# Side-chain replacements in a nanobody against a Bdellovibrio DUF5666 protein

The target was a DUF5666 domain-containing protein from an unclassified Bdellovibrio.

Target sequence: MMLIKTMIPAVLFSLSAFASVQGKVTIKIDSTNAQVTLQGMSVKEGDKVTLIEKTCQGPKVKLCRTDKVGTATVSRVINEKASEITVDGKAPLKEGLLIEKQ

Starting nanobody, numbered sequentially along the chain: QWQLVESGGGLVQAGGSLRLSCTASGFTLGDKRKGWYRQTAGNEREWVAFIVSERYIYYADSVKGRFTISRDNAKNTVYLQMNSLKPEDTAVYYCAAFDDDRLEMSWGQGTPVTVSS

Backbone model:
Amino acid sequence: MMLIKTMIPAVLFSLSAFASVQGKVTIKIDSTNAQVTLQGMSVKEGDKVTLIEKTCQGPKVKLCRTDKVGTATVSRVINEKASEITVDGKAPLKEGLLIEKQ
Amino acid sequence: QWQLVESGGGLVQAGGSLRLSCTASGFTLGDKRKGWYRQTAGNEREWVAFIVSERYIYYADSVKGRFTISRDNAKNTVYLQMNSLKPEDTAVYYCAAFDDDRLEMSWGQGTPVTVSS
């Protein structure tokens, strides 16, 4: 039985799985705003990103799933590796969410 | 190997002030995301203040107006000036810097702060 029920976005499968993870929520500023760290991607205000939660179980046999939990829009570019985002709608924002550029 | 060393914690009366310092070694803080978290017994660490540069500074609502984060890149150091301290500020304070390449936080060992009433 497959333990992963969520399809990984096509961008993840067109590259090695780790090449398509391009950032992480660094701090949650408030319910809709966060600062993010980006790795190997360039963004501008208005760009859309996908928020992904990775959940793993088991200390010895790690069973992980990834779930799209929402989308967000880049609201401000801080520098080459840091930006602010505003979640679209009611996505559950928290530190550690993974980021992919749409 | 990244190291972060905190100092400046201790016991202080309510209404008092402390200044925390955190010096990095093995890497350059620069414009990395760095700052302070705190943790009380039985709770998860929570962020307190973060700085990228003087234009991009963030505070938790519970500390706005009382705490000031700053940096000195020449000394590879980030500071937290804590004024008007309350018993609720009692916690272990952790320096943190985000490793942009690994997408992981690096942590100091923590410095205890106790605010007595």
């Amino acid at each position: 039985m497959m333990l992963i029920k969520t399809m990984i976005p096509a961008v993840l499968f067109s590259l090695s799985a780790f090449a398509s993870v391009q950032g992480k929520v660094t701090i949650k500023i408030d319910s809709t705003n966060a600062q993010v760290t980006l790795q190997g991607m360039s963004v501008k205000e208005g760009d859309k990103v996908t928020l992904i939660e990775k959940t793993c179980q088991g200390p010895k046999v790690k069973l992980c799933r990834t779930d799209k939990v929402g989308t967000a829009t880049v609201s401000r570019v801080i520098n080459e590796k840091a930006s602010e985002i505003t979640v679209d709608g009611k996505a559950p924002l928290k530190e550690g969410l993974l980021i992919e550029k749409q | 190997q990244w190291q972060l060393v905190e100092s400046g914690g201790g016991l202080v009366q309510a209404g008092g002030s402390l200044r925390l310092s955190c010096t990095a070694s093995g890497f350059t803080l620069g414009d990395k995301r760095k700052g302070w978290y705190r943790q009380t017994a039985g709770n998860e660490r929570e962020w307190v203040a973060f700085i990228v540069s003087e234009r991009y500074i963030y505070y938790a609502d519970s500390v706005k107006g009382r705490f000031t984060i700053s940096r000195d890149n020449a000394k590879n150091t980030v500071y937290l000036q804590m004024n008007s301290l309350k018993p609720e500020d009692t916690a272990v304070y952790y320096c943190a810097a985000f490793d942009d390449d690994r997408l992981e936080m690096s942590w100091g060992q923590g410095t205890p702060v106790t605010v007595s009433s």

All structures and binding effects were predicted from computer models, not measured.

## 1. Positions 56, 58 and 101

Replacing binder tyrosine 56 to lysine, tyrosine 58 to isoleucine and aspartate 101 to asparagine was predicted to weaken the interaction greatly relative to the starting design, the initial reference.

In CDR2, Tyr56 had rested against target Arg76 and Ile78, while Tyr58 had touched target Ile29 and Gln35 and hydrogen-bonded to Glu84. In CDR3, Asp101 had formed a salt bridge with target Lys81. The variant could not be placed reliably, and no single replacement could be blamed.

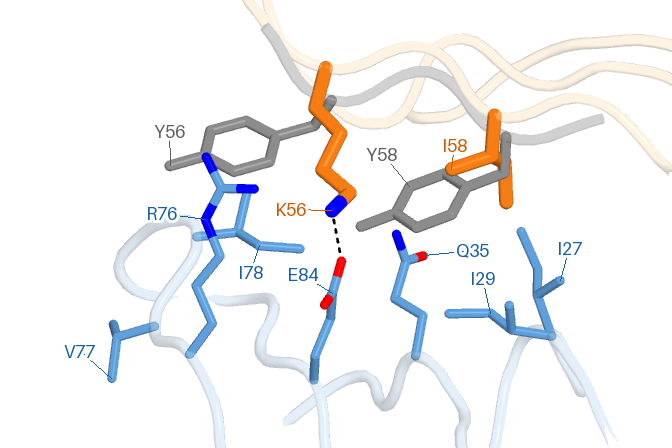
Tyrosine 58 to isoleucine and tyrosine 56 to lysine, old side chains gray and new ones orange, with target residues including Ile29, Arg76, Ile78 and Glu84 in blue. These views use one predicted model apiece and draw its polar contacts as dashes; the text goes by what most predictions agree on, which may be fewer bonds.

## 2. Position 100

Aspartate 100 to glutamine, when placed in the reference, shifted predicted binding very unfavorably.

Asp100 in CDR3 had lain against target Thr37 and Lys81, its backbone hydrogen-bonded to target Gln39. Losing a negative charge near the lysine, or adding length, may have been costly, although no dependable complex emerged to show which.

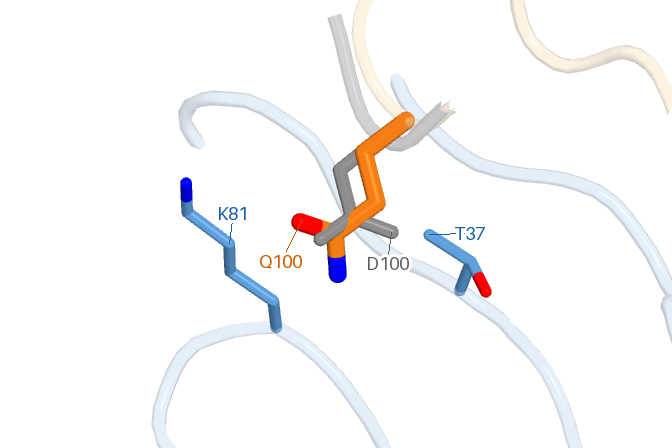
Aspartate 100 to glutamine, beside target Thr37 and Lys81.

## 3. Position 98

Phenylalanine 98 to asparagine yielded a binder expected to grip the target far less firmly than the reference.

This CDR3 ring had covered Thr26 and Thr37 on the target's strands. Threonines offer methyl groups for packing, which a small polar amide probably covered poorly. The new contacts were uncertain.

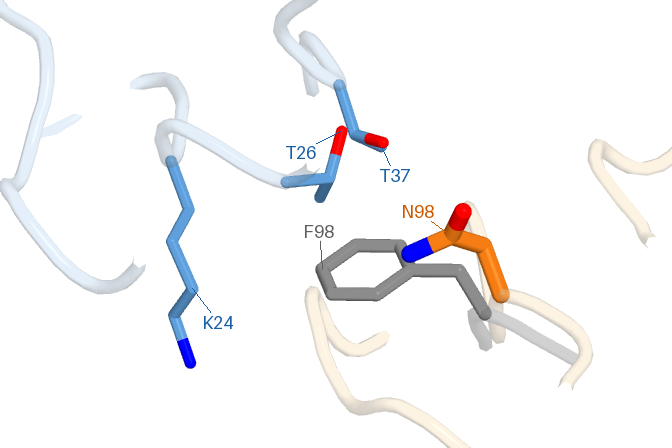
Phenylalanine 98 to asparagine, beside target Lys24, Thr26 and Thr37.

## 4. Positions 33, 56 and 100

Arginine 33 to aspartate, tyrosine 56 to methionine and aspartate 100 to asparagine together greatly weakened the modelled interaction.

Arg33 in CDR1 had hydrogen-bonded to target Thr37 and the backbone of Val36. The variant reversed that residue's charge, removed the ring beside target Arg76 and neutralized the acid near target Lys81. It had no clear binding mode, and these effects could not be separated.

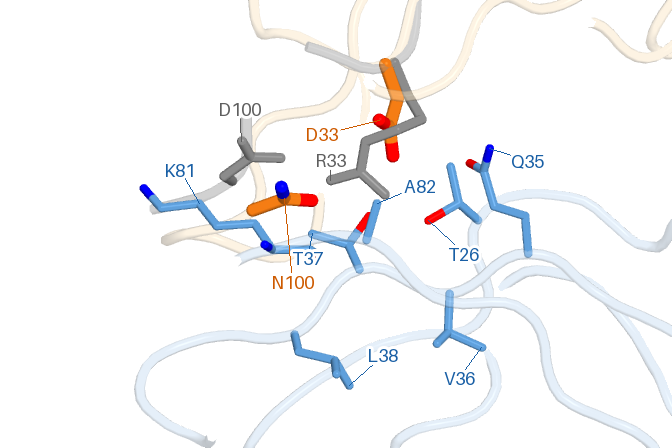
Arginine 33 to aspartate and aspartate 100 to asparagine, laid onto the reference pose near target Val36, Thr37 and Lys81.

## 5. Positions 50, 98 and 102

Placed in the reference, phenylalanine 50 to glycine, phenylalanine 98 to methionine and arginine 102 to asparagine moved computed binding sharply for the worse.

Phe50 in CDR2 had leaned on target Ile27, whereas Arg102 in CDR3 had only grazed target Gln39. Lost aromatic packing at positions 50 and 98 was a plausible cause, but the variant's placement was too doubtful to confirm it.

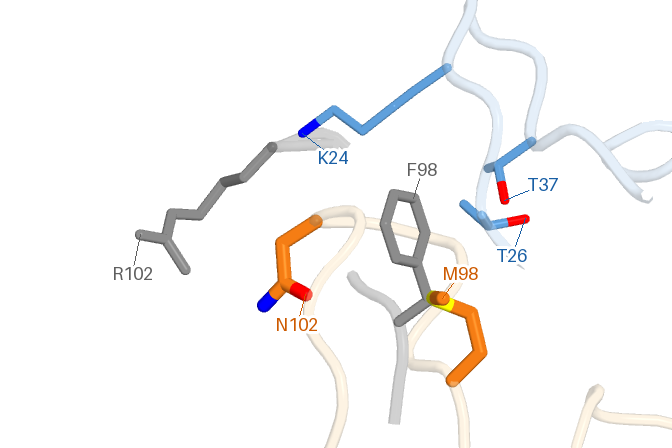
Phenylalanine 98 to methionine and arginine 102 to asparagine, with target Lys24, Thr26 and Thr37.

## 6. Positions 56, 98 and 101

Tyrosine 56 to serine, phenylalanine 98 to proline and aspartate 101 to tyrosine gave a binder with a far looser predicted grip than the reference.

The rings against target Ile78 and Thr26 were gone, as was the charge that had paired Asp101 with target Lys81. Proline may also have distorted CDR3. No trustworthy arrangement was found.

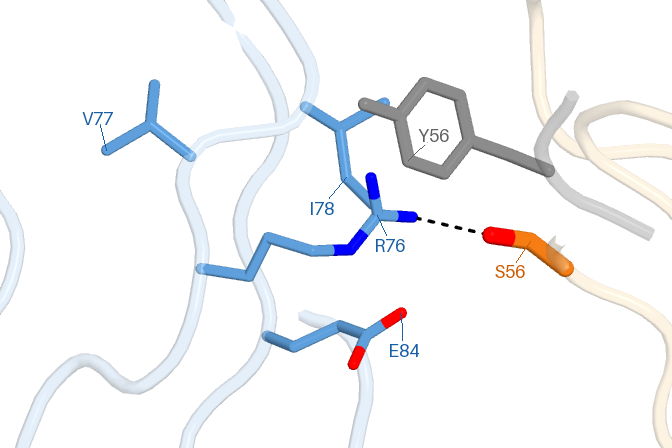
Tyrosine 56 to serine, near target Arg76, Ile78 and Glu84.

## 7. Position 30

The main point about glycine 30 to lysine was that it strengthened the predicted interaction. This variant became the reference.

Neither residue at this CDR1 position touched the target steadily. Elsewhere, binder Glu104 gained a salt bridge with target Lys24, and binder Val52 met target Gln35. Binder Arg33 lost its contacts with target Gln35, Val36 and Ala82. The benefit therefore seemed indirect, perhaps arising because a less flexible residue altered how the loop sat.

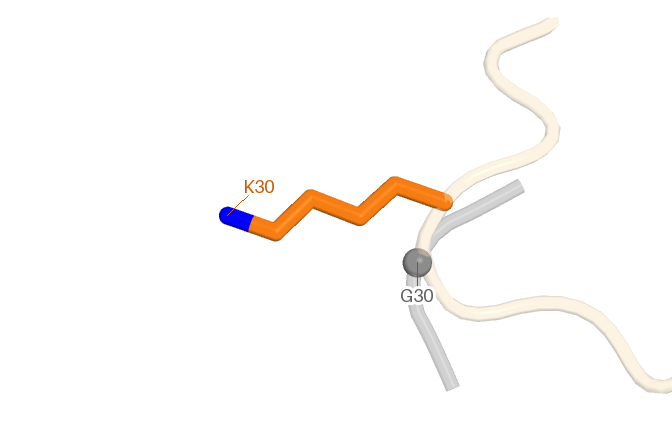
Glycine 30 to lysine, with no target residue close enough to draw.

## 8. Position 54

Glutamate 54 to aspartate, introduced into the new reference, shifted predicted binding unfavorably.

Neither acid made lasting contact from this CDR2 position, but binder Tyr58 lost the packing against target Ile27 that it had in the reference. The shorter side chain may have disturbed the loop.

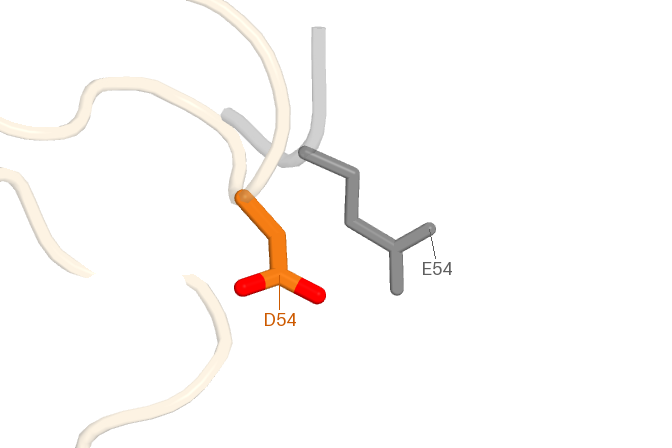
Glutamate 54 to aspartate, with no target residue in drawing range.

## 9. Position 98

Phenylalanine 98 to tyrosine yielded a binder computed to hold the target far less firmly than the reference.

Only a hydroxyl was added to the ring over target Thr26 and Thr37, yet the complex could no longer be modelled with confidence. The site may have lacked room or a partner for that polar group.

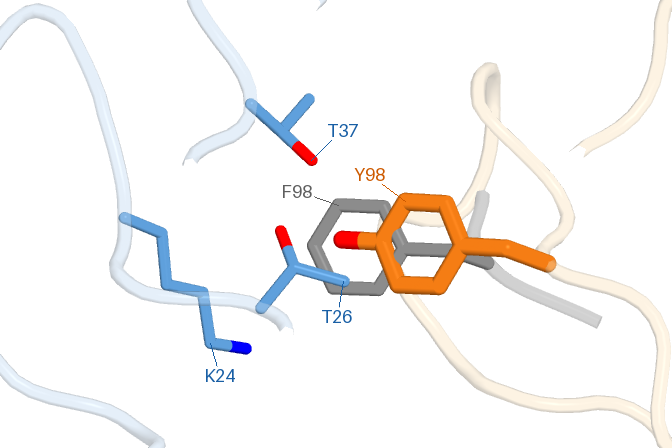
Phenylalanine 98 to tyrosine, beside target Lys24, Thr26 and Thr37.

## 10. Positions 50, 52 and 98

Phenylalanine 50 to methionine, valine 52 to isoleucine and phenylalanine 98 to tyrosine were together predicted to weaken the interaction severely.

In CDR2, Phe50 had contacted target Ile27, and Val52 target Gln35 and Ile78. The new geometry was unresolved. Because Tyr98 alone had been damaging, the result showed only that the CDR2 replacements did not rescue it.

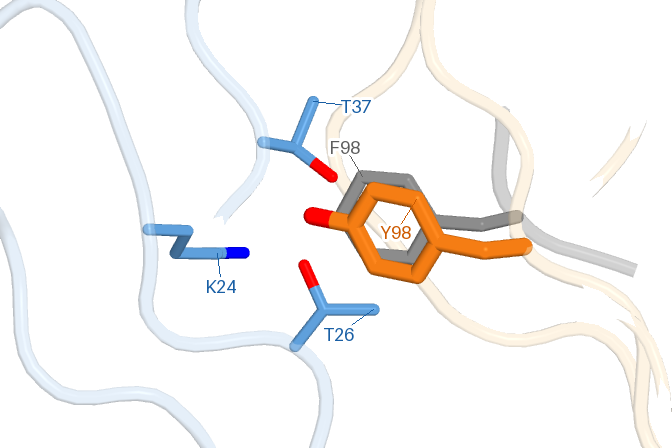
Phenylalanine 98 to tyrosine in this variant, with target Lys24, Thr26 and Thr37.

## 11. Position 32

Lysine 32 to tyrosine, when placed in the reference, left predicted binding about where it was, and the variant was not kept.

Neither CDR1 side chain engaged the target consistently. Binder Arg33 regained contact with target Gln35, Val36 and Ala82, while binder Val52 parted from Gln35. These shifts may have offset each other.

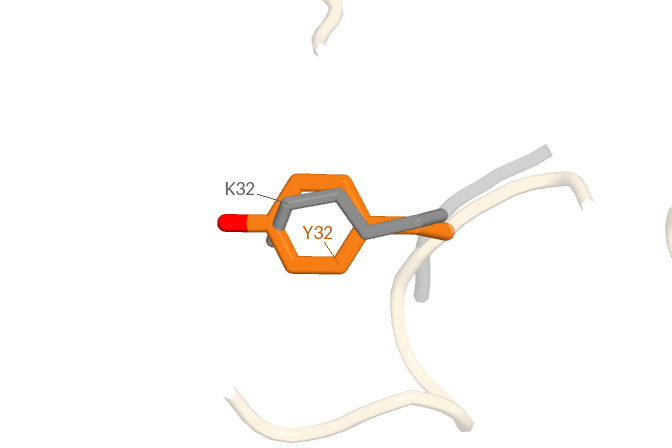
Lysine 32 to tyrosine, with no target residue near enough to show.

## 12. Positions 50, 98 and 103

Phenylalanine 50 to tryptophan, phenylalanine 98 to leucine and leucine 103 to glutamate produced a binder expected to grip far less firmly than the reference.

Leu103 in CDR3 had nestled among target Gly23, Lys24, Thr37 and Gln39, with a backbone hydrogen bond to Lys24. Burying a charge there could have been costly, as could resizing either phenylalanine. No reliable structure distinguished these possibilities.

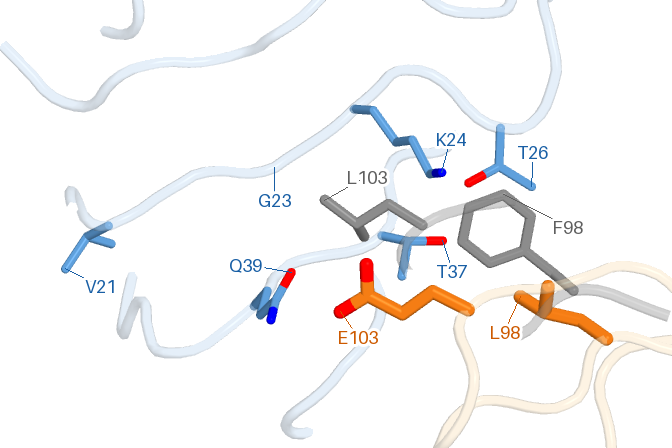
Leucine 103 to glutamate and phenylalanine 98 to leucine, near target Gly23, Lys24, Thr26, Thr37 and Gln39.

## 13. Position 58

The thing to know about tyrosine 58 to phenylalanine was that it greatly weakened the predicted interaction.

Tyr58 had lain against target Ile27, Ile29 and Gln35 and hydrogen-bonded to Glu84. Phenylalanine kept the ring but lacked the hydroxyl, and its binding mode was uncertain. This suggested that the bond to Glu84 helped anchor the nanobody.

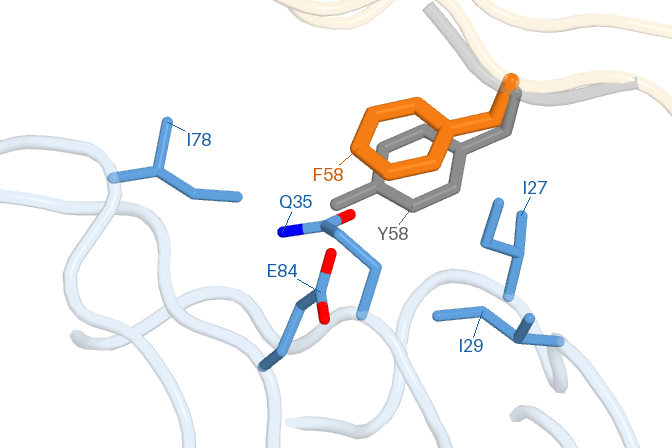
Tyrosine 58 to phenylalanine, laid onto the reference pose near target Ile27, Ile29, Gln35 and Glu84.

## 14. Positions 50, 52 and 98

Phenylalanine 50 to valine, valine 52 to leucine and phenylalanine 98 to tyrosine, set into the reference, shifted computed binding very unfavorably.

The side chains facing target Ile27 and Ile78 stayed hydrophobic but changed shape, and no convincing complex resulted. Tyr98 could again have accounted for the loss by itself.

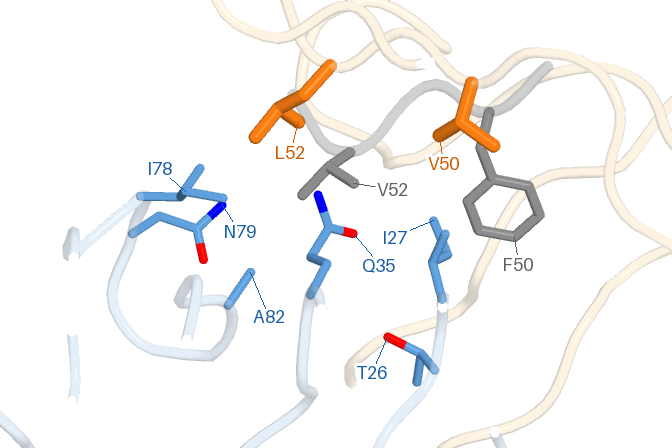
Valine 52 to leucine and phenylalanine 50 to valine, near target Thr26, Ile27, Gln35 and Ile78.

## 15. Positions 32, 33 and 55

Lysine 32 to tyrosine, arginine 33 to proline and arginine 55 to aspartate yielded a binder predicted to grip more firmly than the reference. All three joined Lys30 in the new reference.

Arg33 had hydrogen-bonded to target Thr37 and lain against Lys81, whereas Pro33 merely brushed Thr37. Position 32 and CDR2 position 55 made no persistent contact before or after. Binder Phe50 gained packing with target Thr26, while in the framework Tyr37 lost target Glu95 and Trp47 lost target Ile29.

These contacts did not readily explain the gain. Less positive charge near target Lys81 or a stiffer CDR1 may have helped, but only Tyr32 had been tested alone, with little effect.

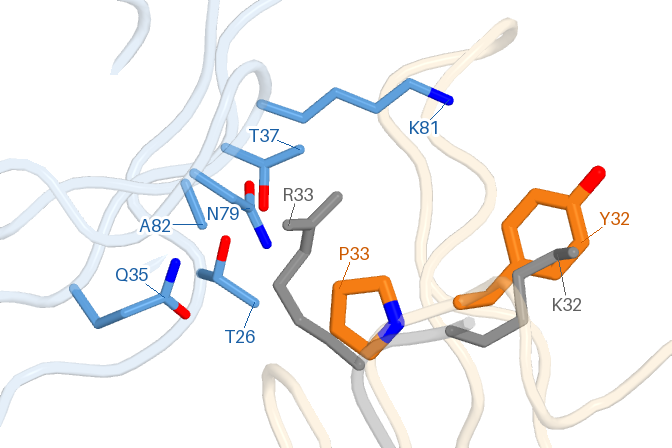
Arginine 33 to proline and lysine 32 to tyrosine, near target Gln35, Thr37 and Lys81.

## 16. Positions 56, 98 and 100

Tyrosine 56 to tryptophan, phenylalanine 98 to glutamine and aspartate 100 to glycine weakened the modelled interaction, so the reference stood.

Trp56 still covered target Arg76 and Ile78 and reached Glu84, but lost the hydrogen bond to Arg76. Gln98 retained target Thr26 and Thr37 but not Lys24. Gly100 gave up a salt bridge with target Lys81 and a backbone hydrogen bond to Gln39. New CDR1 contacts with target Gln35, Asn79 and Lys81 apparently did not compensate.

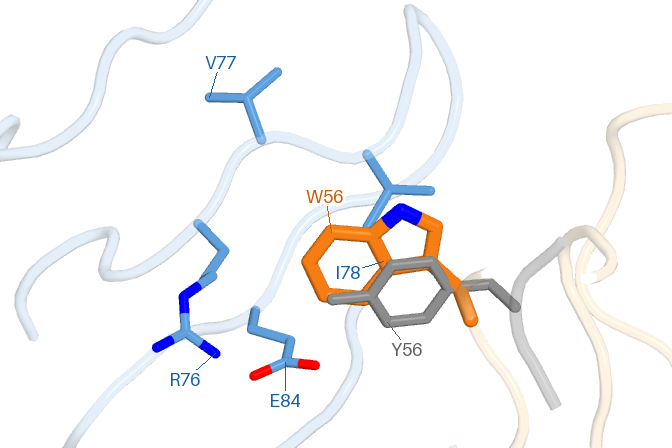
Tyrosine 56 to tryptophan, beside target Arg76, Ile78 and Glu84.

## The resulting design and the target's preferences

Variant 15 was the best design, with far better predicted binding than the start and a confidently modelled interface. It carried glycine 30 to lysine, lysine 32 to tyrosine, arginine 33 to proline and arginine 55 to aspartate.

Final sequence: QWQLVESGGGLVQAGGSLRLSCTASGFTLKDYPKGWYRQTAGNEREWVAFIVSEDYIYYADSVKGRFTISRDNAKNTVYLQMNSLKPEDTAVYYCAAFDDDRLEMSWGQGTPVTVSS

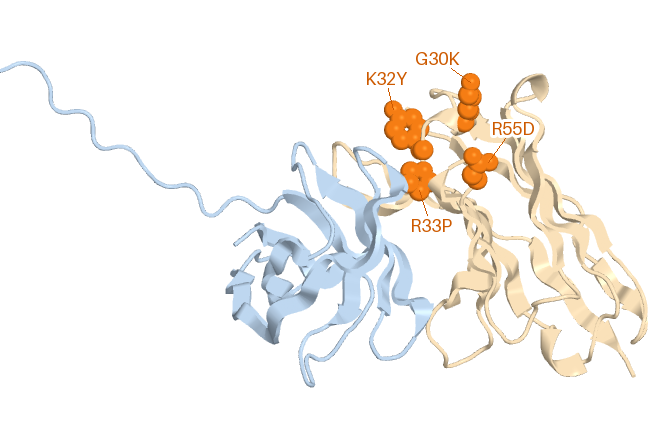
The final complex, with the target pale blue, the binder pale orange and side chains that differ from the start as orange spheres.

The predictions most clearly favored keeping three binder residues: Tyr58, with its hydroxyl for target Glu84; Phe98, an unsubstituted ring over target Thr26 and Thr37; and Asp100, a short acid beside target Lys81.

Combined replacements gave weaker support for hydrophobic Phe50 and Val52 against target Ile27 and Ile78, aromatic Tyr56 against target Arg76, and Asp101 and nonpolar Leu103 near target Gln39. Binder Trp47, against target Ile27 and Lys28, and binder Glu104, paired with target Lys24, also formed part of the interface but were never varied.

The predictions favored leaving this core intact, avoiding even conservative replacements at positions 58 and 98, and exploring its margins, particularly CDR1. Position 54 showed that residues without steady contacts still needed care.